The target was a DUF4377 domain-containing protein.

Target sequence: MKAFLPTICLMFLTLFSSQAQTAAAPATNPFPSISTLTGWASLNNQSQFDIAIRAVGFKFEVKEPSEGSTAYTYIRKVTVNEVNYTDRIVYRITNNNSASIISLVTASTDLVSLYTPQLSTFKNNNCKTEMSKDKNTTCACYESVNFAIDLCDERVKLTMGDGNKYFVSVAKK

Starting binder: MTEKQRKRRKKIVKKLFKQQYKKAVKGRTLDELSKKEQIELTKFFFKMFFKTMMADSEEEVEFLEELVQKL

Modelled complex:
Amino acid sequence: MKAFLPTICLMFLTLFSSQAQTAAAPATNPFPSISTLTGWASLNNQSQFDIAIRAVGFKFEVKEPSEGSTAYTYIRKVTVNEVNYTDRIVYRITNNNSASIISLVTASTDLVSLYTPQLSTFKNNNCKTEMSKDKNTTCACYESVNFAIDLCDERVKLTMGDGNKYFVSVAKK
Amino acid sequence: MTEKQRKRRKKIVKKLFKQQYKKAVKGRTLDELSKKEQIELTKFFFKMFFKTMMADSEEEVEFLEELVQKL
């Protein structure tokens, strides 16, 4: 009977999951390098980006069209020191494929400490975007000949108390 | 966040996107915008989209409403 076979497979998966629970959790959130993000930002092609992002363990979540551009959101669940995170990458590309921005969003406090050293060759600028004037958003902005990178935090009011969300955004000039 | 607040936020963000797009293109087509203009438009849209994901309070909805008024 076909239903009987799925039950047996589920039991074996449960046993394997018990063994996997002894593995050590990663010490830090495994974010893509700045070099990887700039490589992805250079694609300006959603189909090529989709292949690249799935290869590193993100899953497609949602497509959201808007005037002149479309956002594609990808999600990855990761456990760091027994804390569960849901990390997102948002790929927004203009409908003519001529400009895109890649943004990684996380609640992990590791974002700034892991990315800041990788930006040492970039020029740290005063932010000039409308969003840098937002009272709840603090950004460090970085620039090279080919890329603009914003590394930001956002204060949020959560149901259970105050918290932060962090993001890095990369655009190829 | 209540369902009413979520719907209000989505409506505000949709209005912001429409207003900012019109302001950026000024009657031009998307292809007539410079690459710099297209990047700035996508940056603005991401930041408003990010606020949508993160806005869990009336204070953040009020910020979005104020921003719409400035555009």

All structures and outcomes here came from prediction, not from measurement.

Round 1 made the swap T42L in binder helix 2, and computed binding went up. Threonine had touched target R92 and I101; leucine kept both and also reached T94, A99 and S100. The larger nonpolar side chain probably filled this patch of the target's strands more fully. T42L was carried forward.

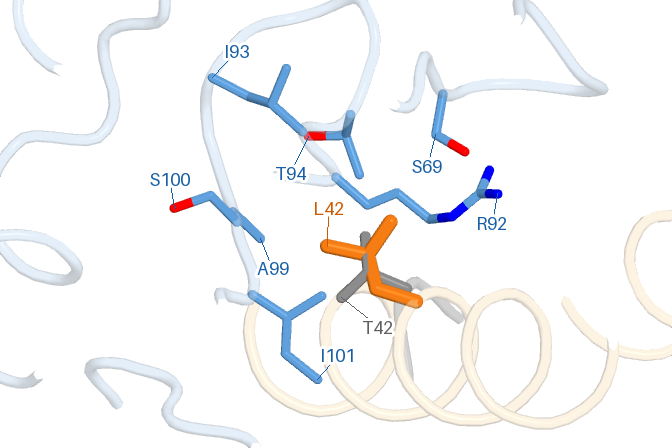
T42L beside target R92, T94, A99, S100 and I101, with the old side chain gray, the new one orange and target residues blue. In every panel, a dashed line is a polar contact in that particular model; a bond that most other predictions lack is treated as absent in the text.

Round 2 paired K35V with K43F in helix 2, leaving predicted binding essentially unchanged. V35 only grazed target K173, on which lysine had rested. F43 gave up a salt bridge to target D150 but added contact with A148, S169 and A171. Gains and losses may have cancelled, and neither swap was kept.

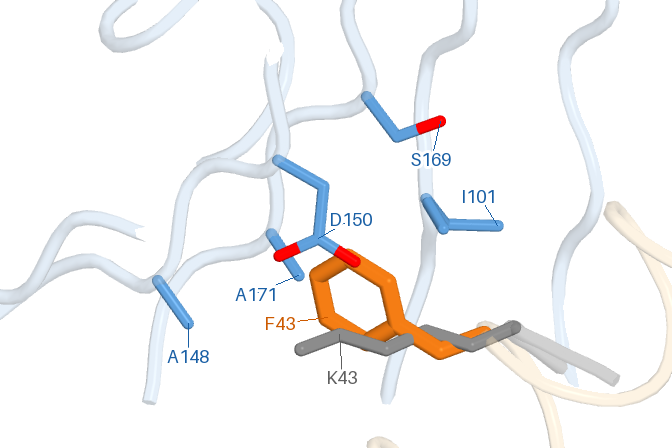
K43F with target I101, A148, D150, S169 and A171.

Round 3 tried F17Y in helix 1, and computed binding held level. Either ring lay against target S66, and the added hydroxyl found no partner. F17 stayed.

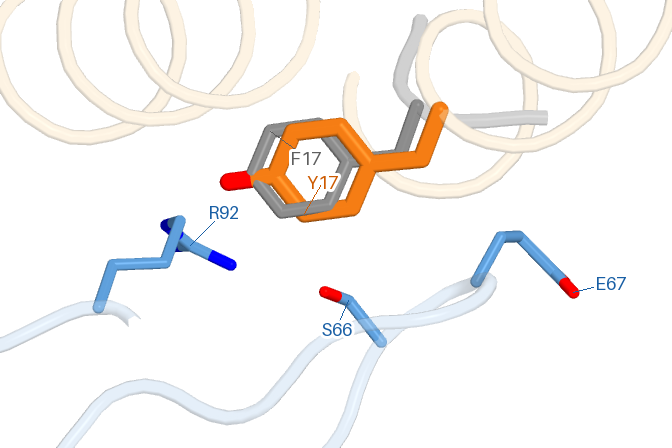
F17Y near target S66, E67 and R92.

In round 4, F49L in helix 2 made no real difference to predicted binding. Leucine touched target V90 as phenylalanine had, so that contact apparently needed no ring. Binder K47 gained polar links to target D134 and T137 without a net benefit, and the swap was set aside.

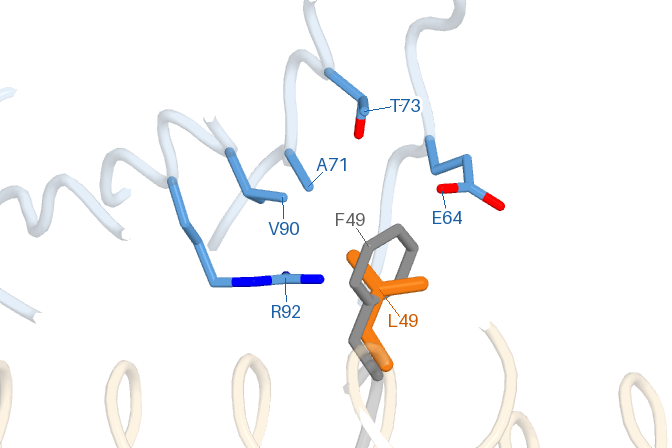
F49L with target E64, V90 and R92.

Round 5 introduced Q38F in helix 2, and computed binding went down sharply. Glutamine had hydrogen-bonded to target T94 and S98, which a phenyl ring cannot do. Lost polarity or rigid bulk may have been responsible, but the variant could not be placed reliably on the target. Q38 was retained.

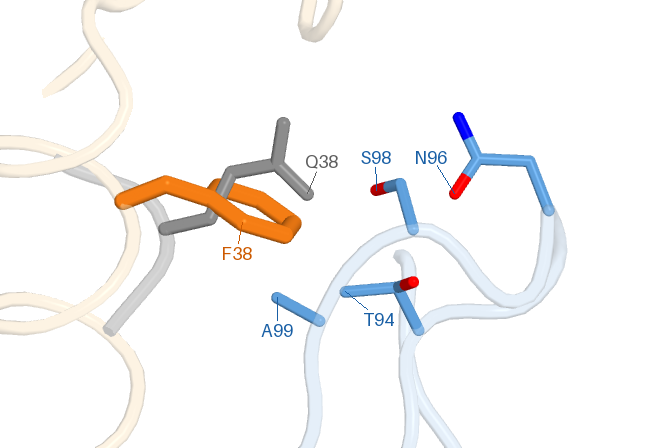
Q38F with target T94, N96, S98 and A99.

Round 6 combined K51R in helix 2 with L67F in helix 3; predicted binding was about the same. The salt bridge from binder position 51 moved from target E154 to D134, trading one acidic partner for another. F67 reached target M131, where leucine had made no lasting contact, while binder F49 left target V90. Both swaps were dropped.

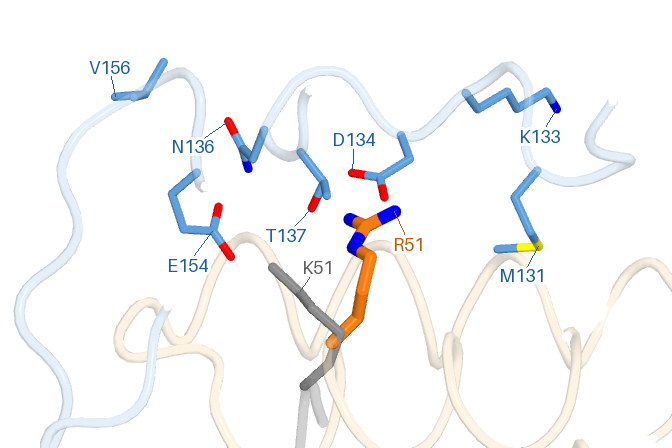
K51R with target M131, D134, T137 and E154.

Round 7 brought L42W and K43I together in helix 2, and predicted binding was greatly reduced. L42 had sat among target R92, T94 and A99 to I101, while K43 had paired with target D150. The variant had no trustworthy modelled placement, so the effects of added bulk and lost charge could not be separated. The best design so far still carried only T42L.

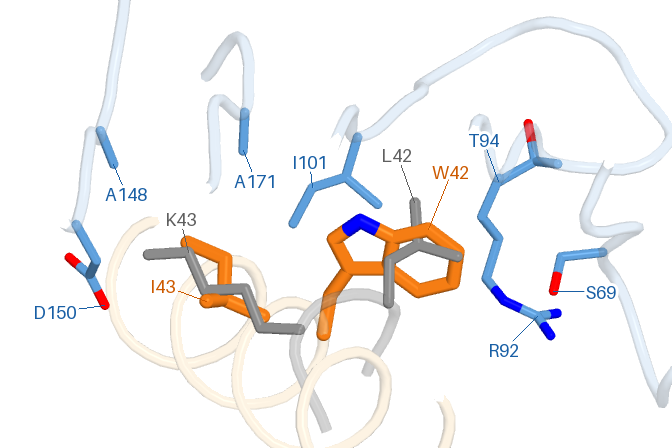
L42W and K43I with target R92, T94, I101 and D150.

With M54S in helix 2, round 8 left computed binding about where it was. Methionine had touched target V105, whereas the small polar serine touched V156, and binder M53 gained target R88. The long side chain seemed dispensable, but the swap was not adopted.

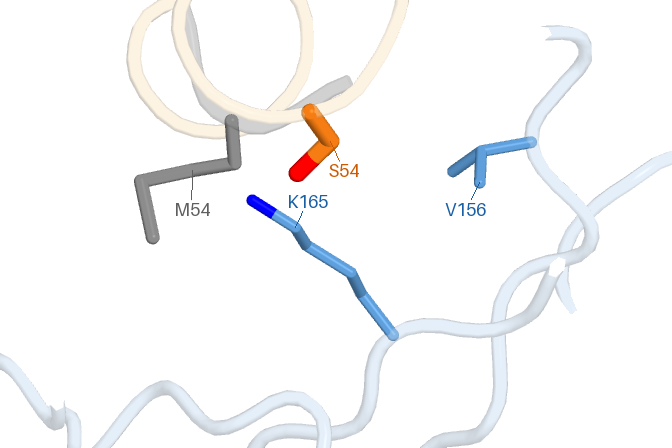
M54S near target V156 and K165, with the old binder laid onto the new pose.

Round 9 tried K47L in helix 2, and predicted binding improved. Both side chains lay against M131, in a target helix, but leucine plausibly suited that nonpolar neighbour better than a charged lysine did. Contacts also shifted elsewhere: binder F17 gained target R92, and binder M54 replaced F49 against target V90. K47L joined T42L in the best design so far.

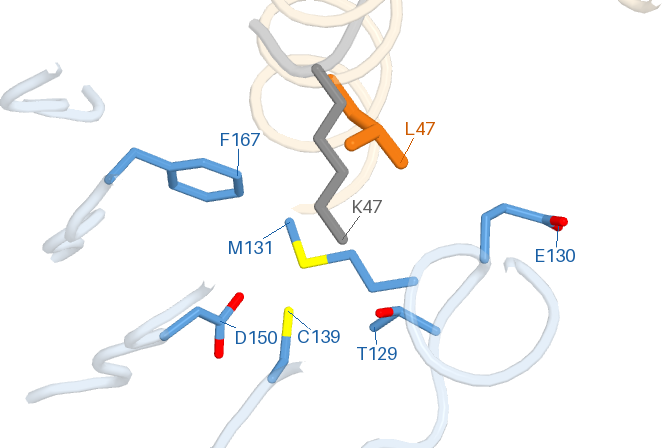
K47L with target T129, E130 and M131.

Round 10 made two helix 2 swaps, M48I and F49W, and computed binding went up. Position 48 had no stable target contact before or after. F49 had only brushed target E64 and V90, while the larger tryptophan settled against V90. Binder D56 gained contact with target V156 and a hydrogen bond to the K157 backbone, and binder L71 reached target E130, although binder M54 lost contacts. Tryptophan offered the more direct explanation, but neither swap was tested alone. Both were carried forward.

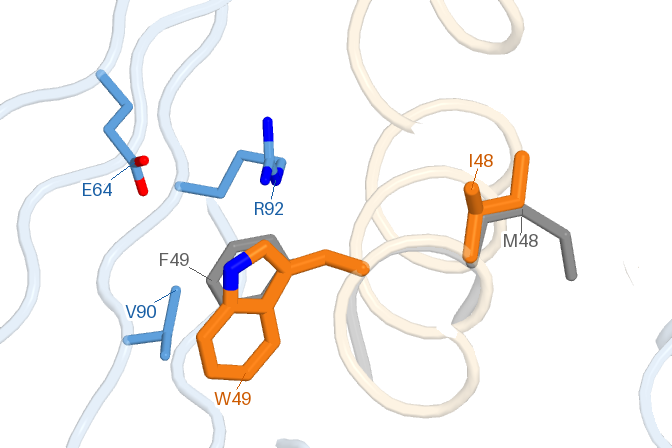
F49W and M48I with target E64, V90 and R92.

In round 11, F17M in helix 1 left predicted binding essentially unchanged. Methionine kept the contact with target R92 but not the one with S66, suggesting that a flexible nonpolar chain could stand in for the ring. The binder kept F17.

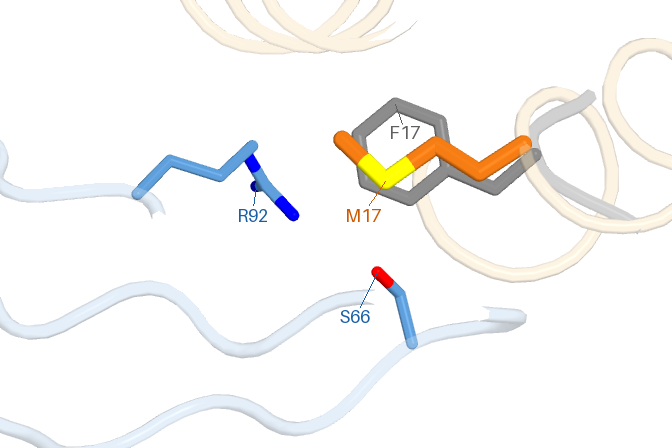
F17M beside target S66 and R92.

Round 12 tested Y21I in helix 1, and computed binding went down. Tyrosine had covered target loop residues E67 and G68; the shorter, branched isoleucine reached only E67. Binder L30 also came away from target N95 and N96, so the ring may have helped seat the neighbouring binder loop. The swap was discarded.

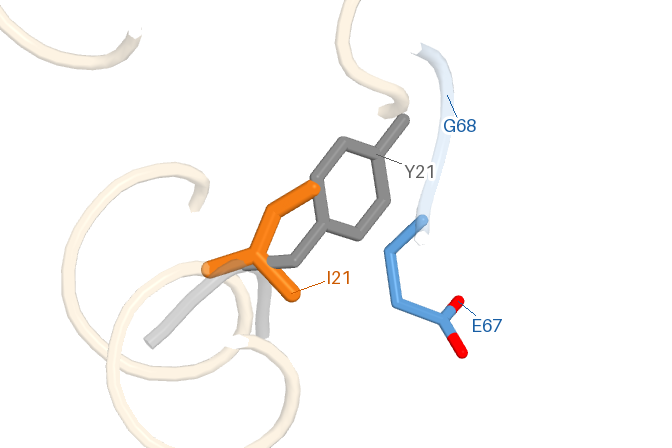
Y21I beside target E67 and G68.

K18G, also in helix 1, reduced predicted binding in round 13. Lysine had rested on target E67, which glycine hardly reached. Removing a positive side chain beside an acidic one could account for this, as could glycine's tendency to loosen a helix. K18 stayed.

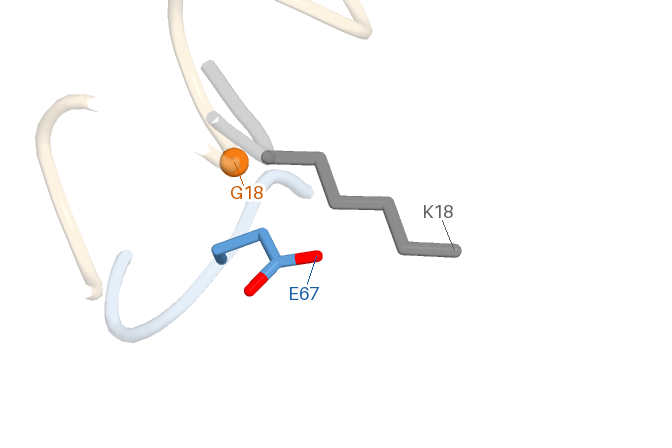
K18G beside target E67.

Round 14 made Q38K in helix 2, and computed binding held steady. Lysine lost the hydrogen bond to target T94 but formed one to S98, and lay along T94, S98 and A99. Set against Q38F, this suggested that the site accepted a flexible hydrogen-bond donor, charged or not. The swap was not taken up.

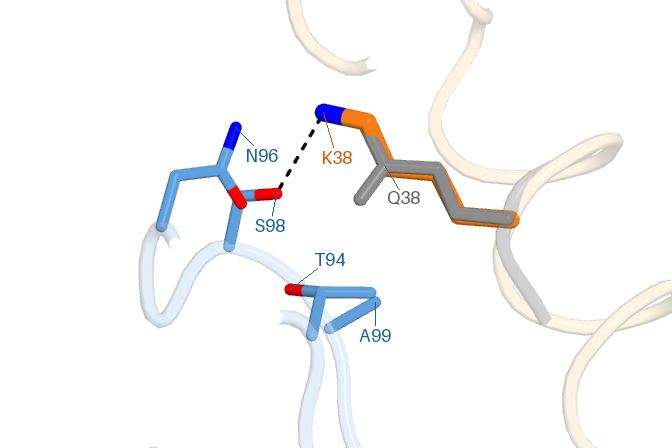
Q38K with target T94, N96, S98 and A99.

Round 15 paired I39V with L42W in helix 2, with little change in predicted binding. V39 kept target A171 but lost K173. W42 held target R92 and T94, hydrogen-bonding to the latter, and exchanged A99, S100 and I101 for G68 and S69. Tryptophan could therefore be accommodated, hinting that the drop in round 7 involved K43I or that particular pairing, though the surrounding design had also changed. Neither swap was kept.

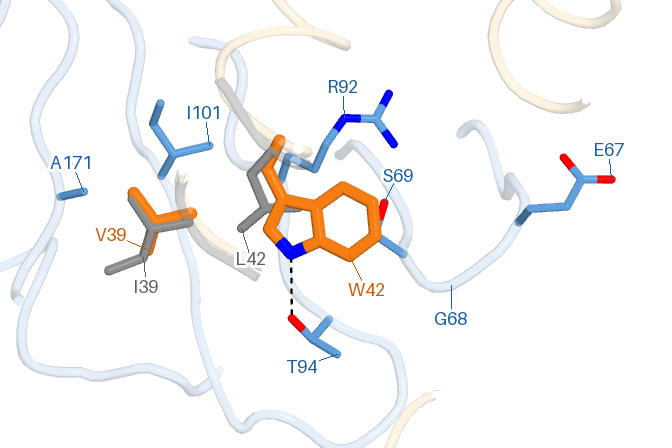
L42W and I39V with target G68, S69, R92, T94 and A171.

In round 16, F46Q in helix 2 sent computed binding down. Phenylalanine had lain on target strand residues V90, S103, V105 and F167. Glutamine formed hydrogen bonds to target R92 and S103 but lost both valines. The new polar bonds apparently did not make up for removing a ring from a largely hydrophobic patch, and F46 remained.

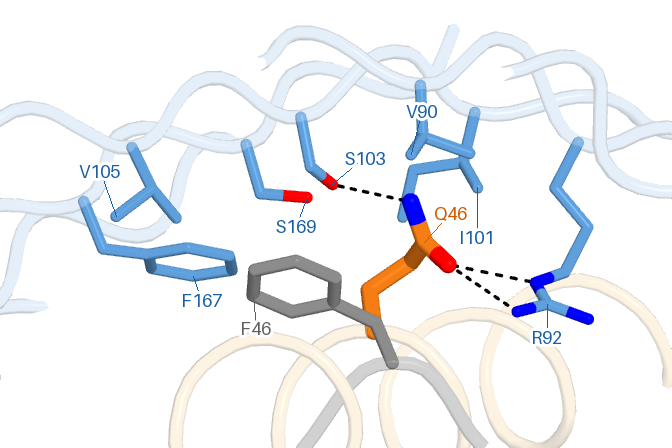
F46Q with target V90, R92, S103, V105 and F167.

Round 17 tried I39L in helix 2, and predicted binding was much the same. Leucine kept target K173 and touched A99 in place of A171, seemingly an even trade between small nonpolar contacts. I39 was retained.

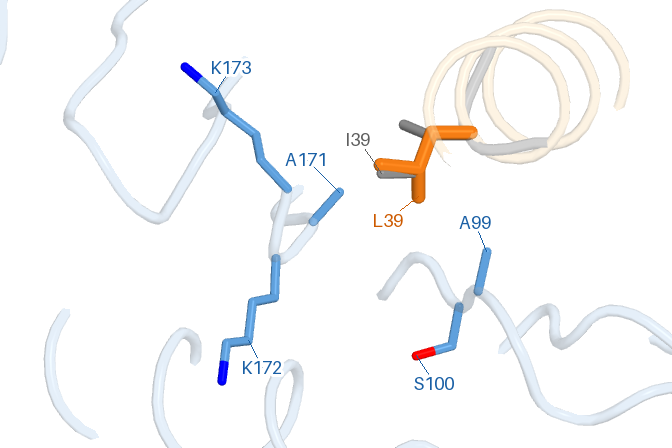
I39L with target A99, A171 and K173.

Round 18 combined F17Y and Y21L in helix 1, and computed binding fell steeply. Y17 touched target S66 and E67 but no longer R92. L21 kept target E67 and lost G68, as did binder L30 lose its hold on G68. Since F17Y had been neutral on an earlier design and Y21I had hurt, losing the ring at position 21 was the likelier cause, although Y21L was never tried alone. Both swaps were rejected.

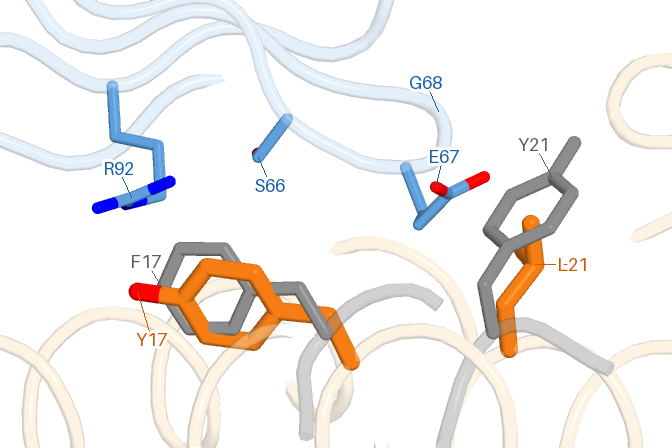
F17Y and Y21L with target S66, E67, G68 and R92.

The best design overall came from round 10 and carried T42L, K47L, M48I and F49W. Its predicted binding was greatly improved over the start, and its interface was modelled with confidence.

Final binder: MTEKQRKRRKKIVKKLFKQQYKKAVKGRTLDELSKKEQIELLKFFFLIWFKTMMADSEEEVEFLEELVQKL

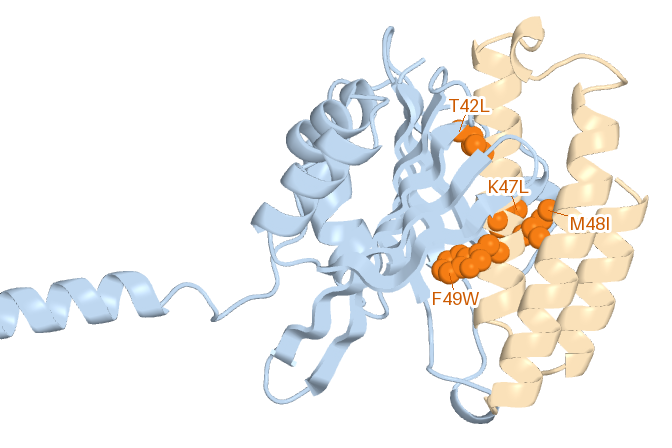
The whole final complex, with the target pale blue, the binder pale orange and the side chains that differ from the start as orange spheres.

Against this target, the predictions favored a binder whose helix 2 laid nonpolar side chains across the target's strands and onto a neighbouring helix. That meant leucine at binder position 42 against target R92, T94 and I101, phenylalanine at 46 on target V90, V105 and F167, and leucine at 47 against target M131. Tryptophan at 49, on target V90, was favored in company with isoleucine at 48. Binder position 38 suited a flexible hydrogen-bond donor, glutamine or lysine, near target T94 and S98. In helix 1, the predictions favored keeping K18 and Y21 against the target loop at E67 and G68.

Binder positions 17, 39 and 54 tolerated the single swaps tried without gaining from them. The changes to avoid, by these predictions, were phenylalanine at 38, glutamine at 46, glycine at 18, a branched aliphatic side chain in place of Y21, and L42W combined with K43I.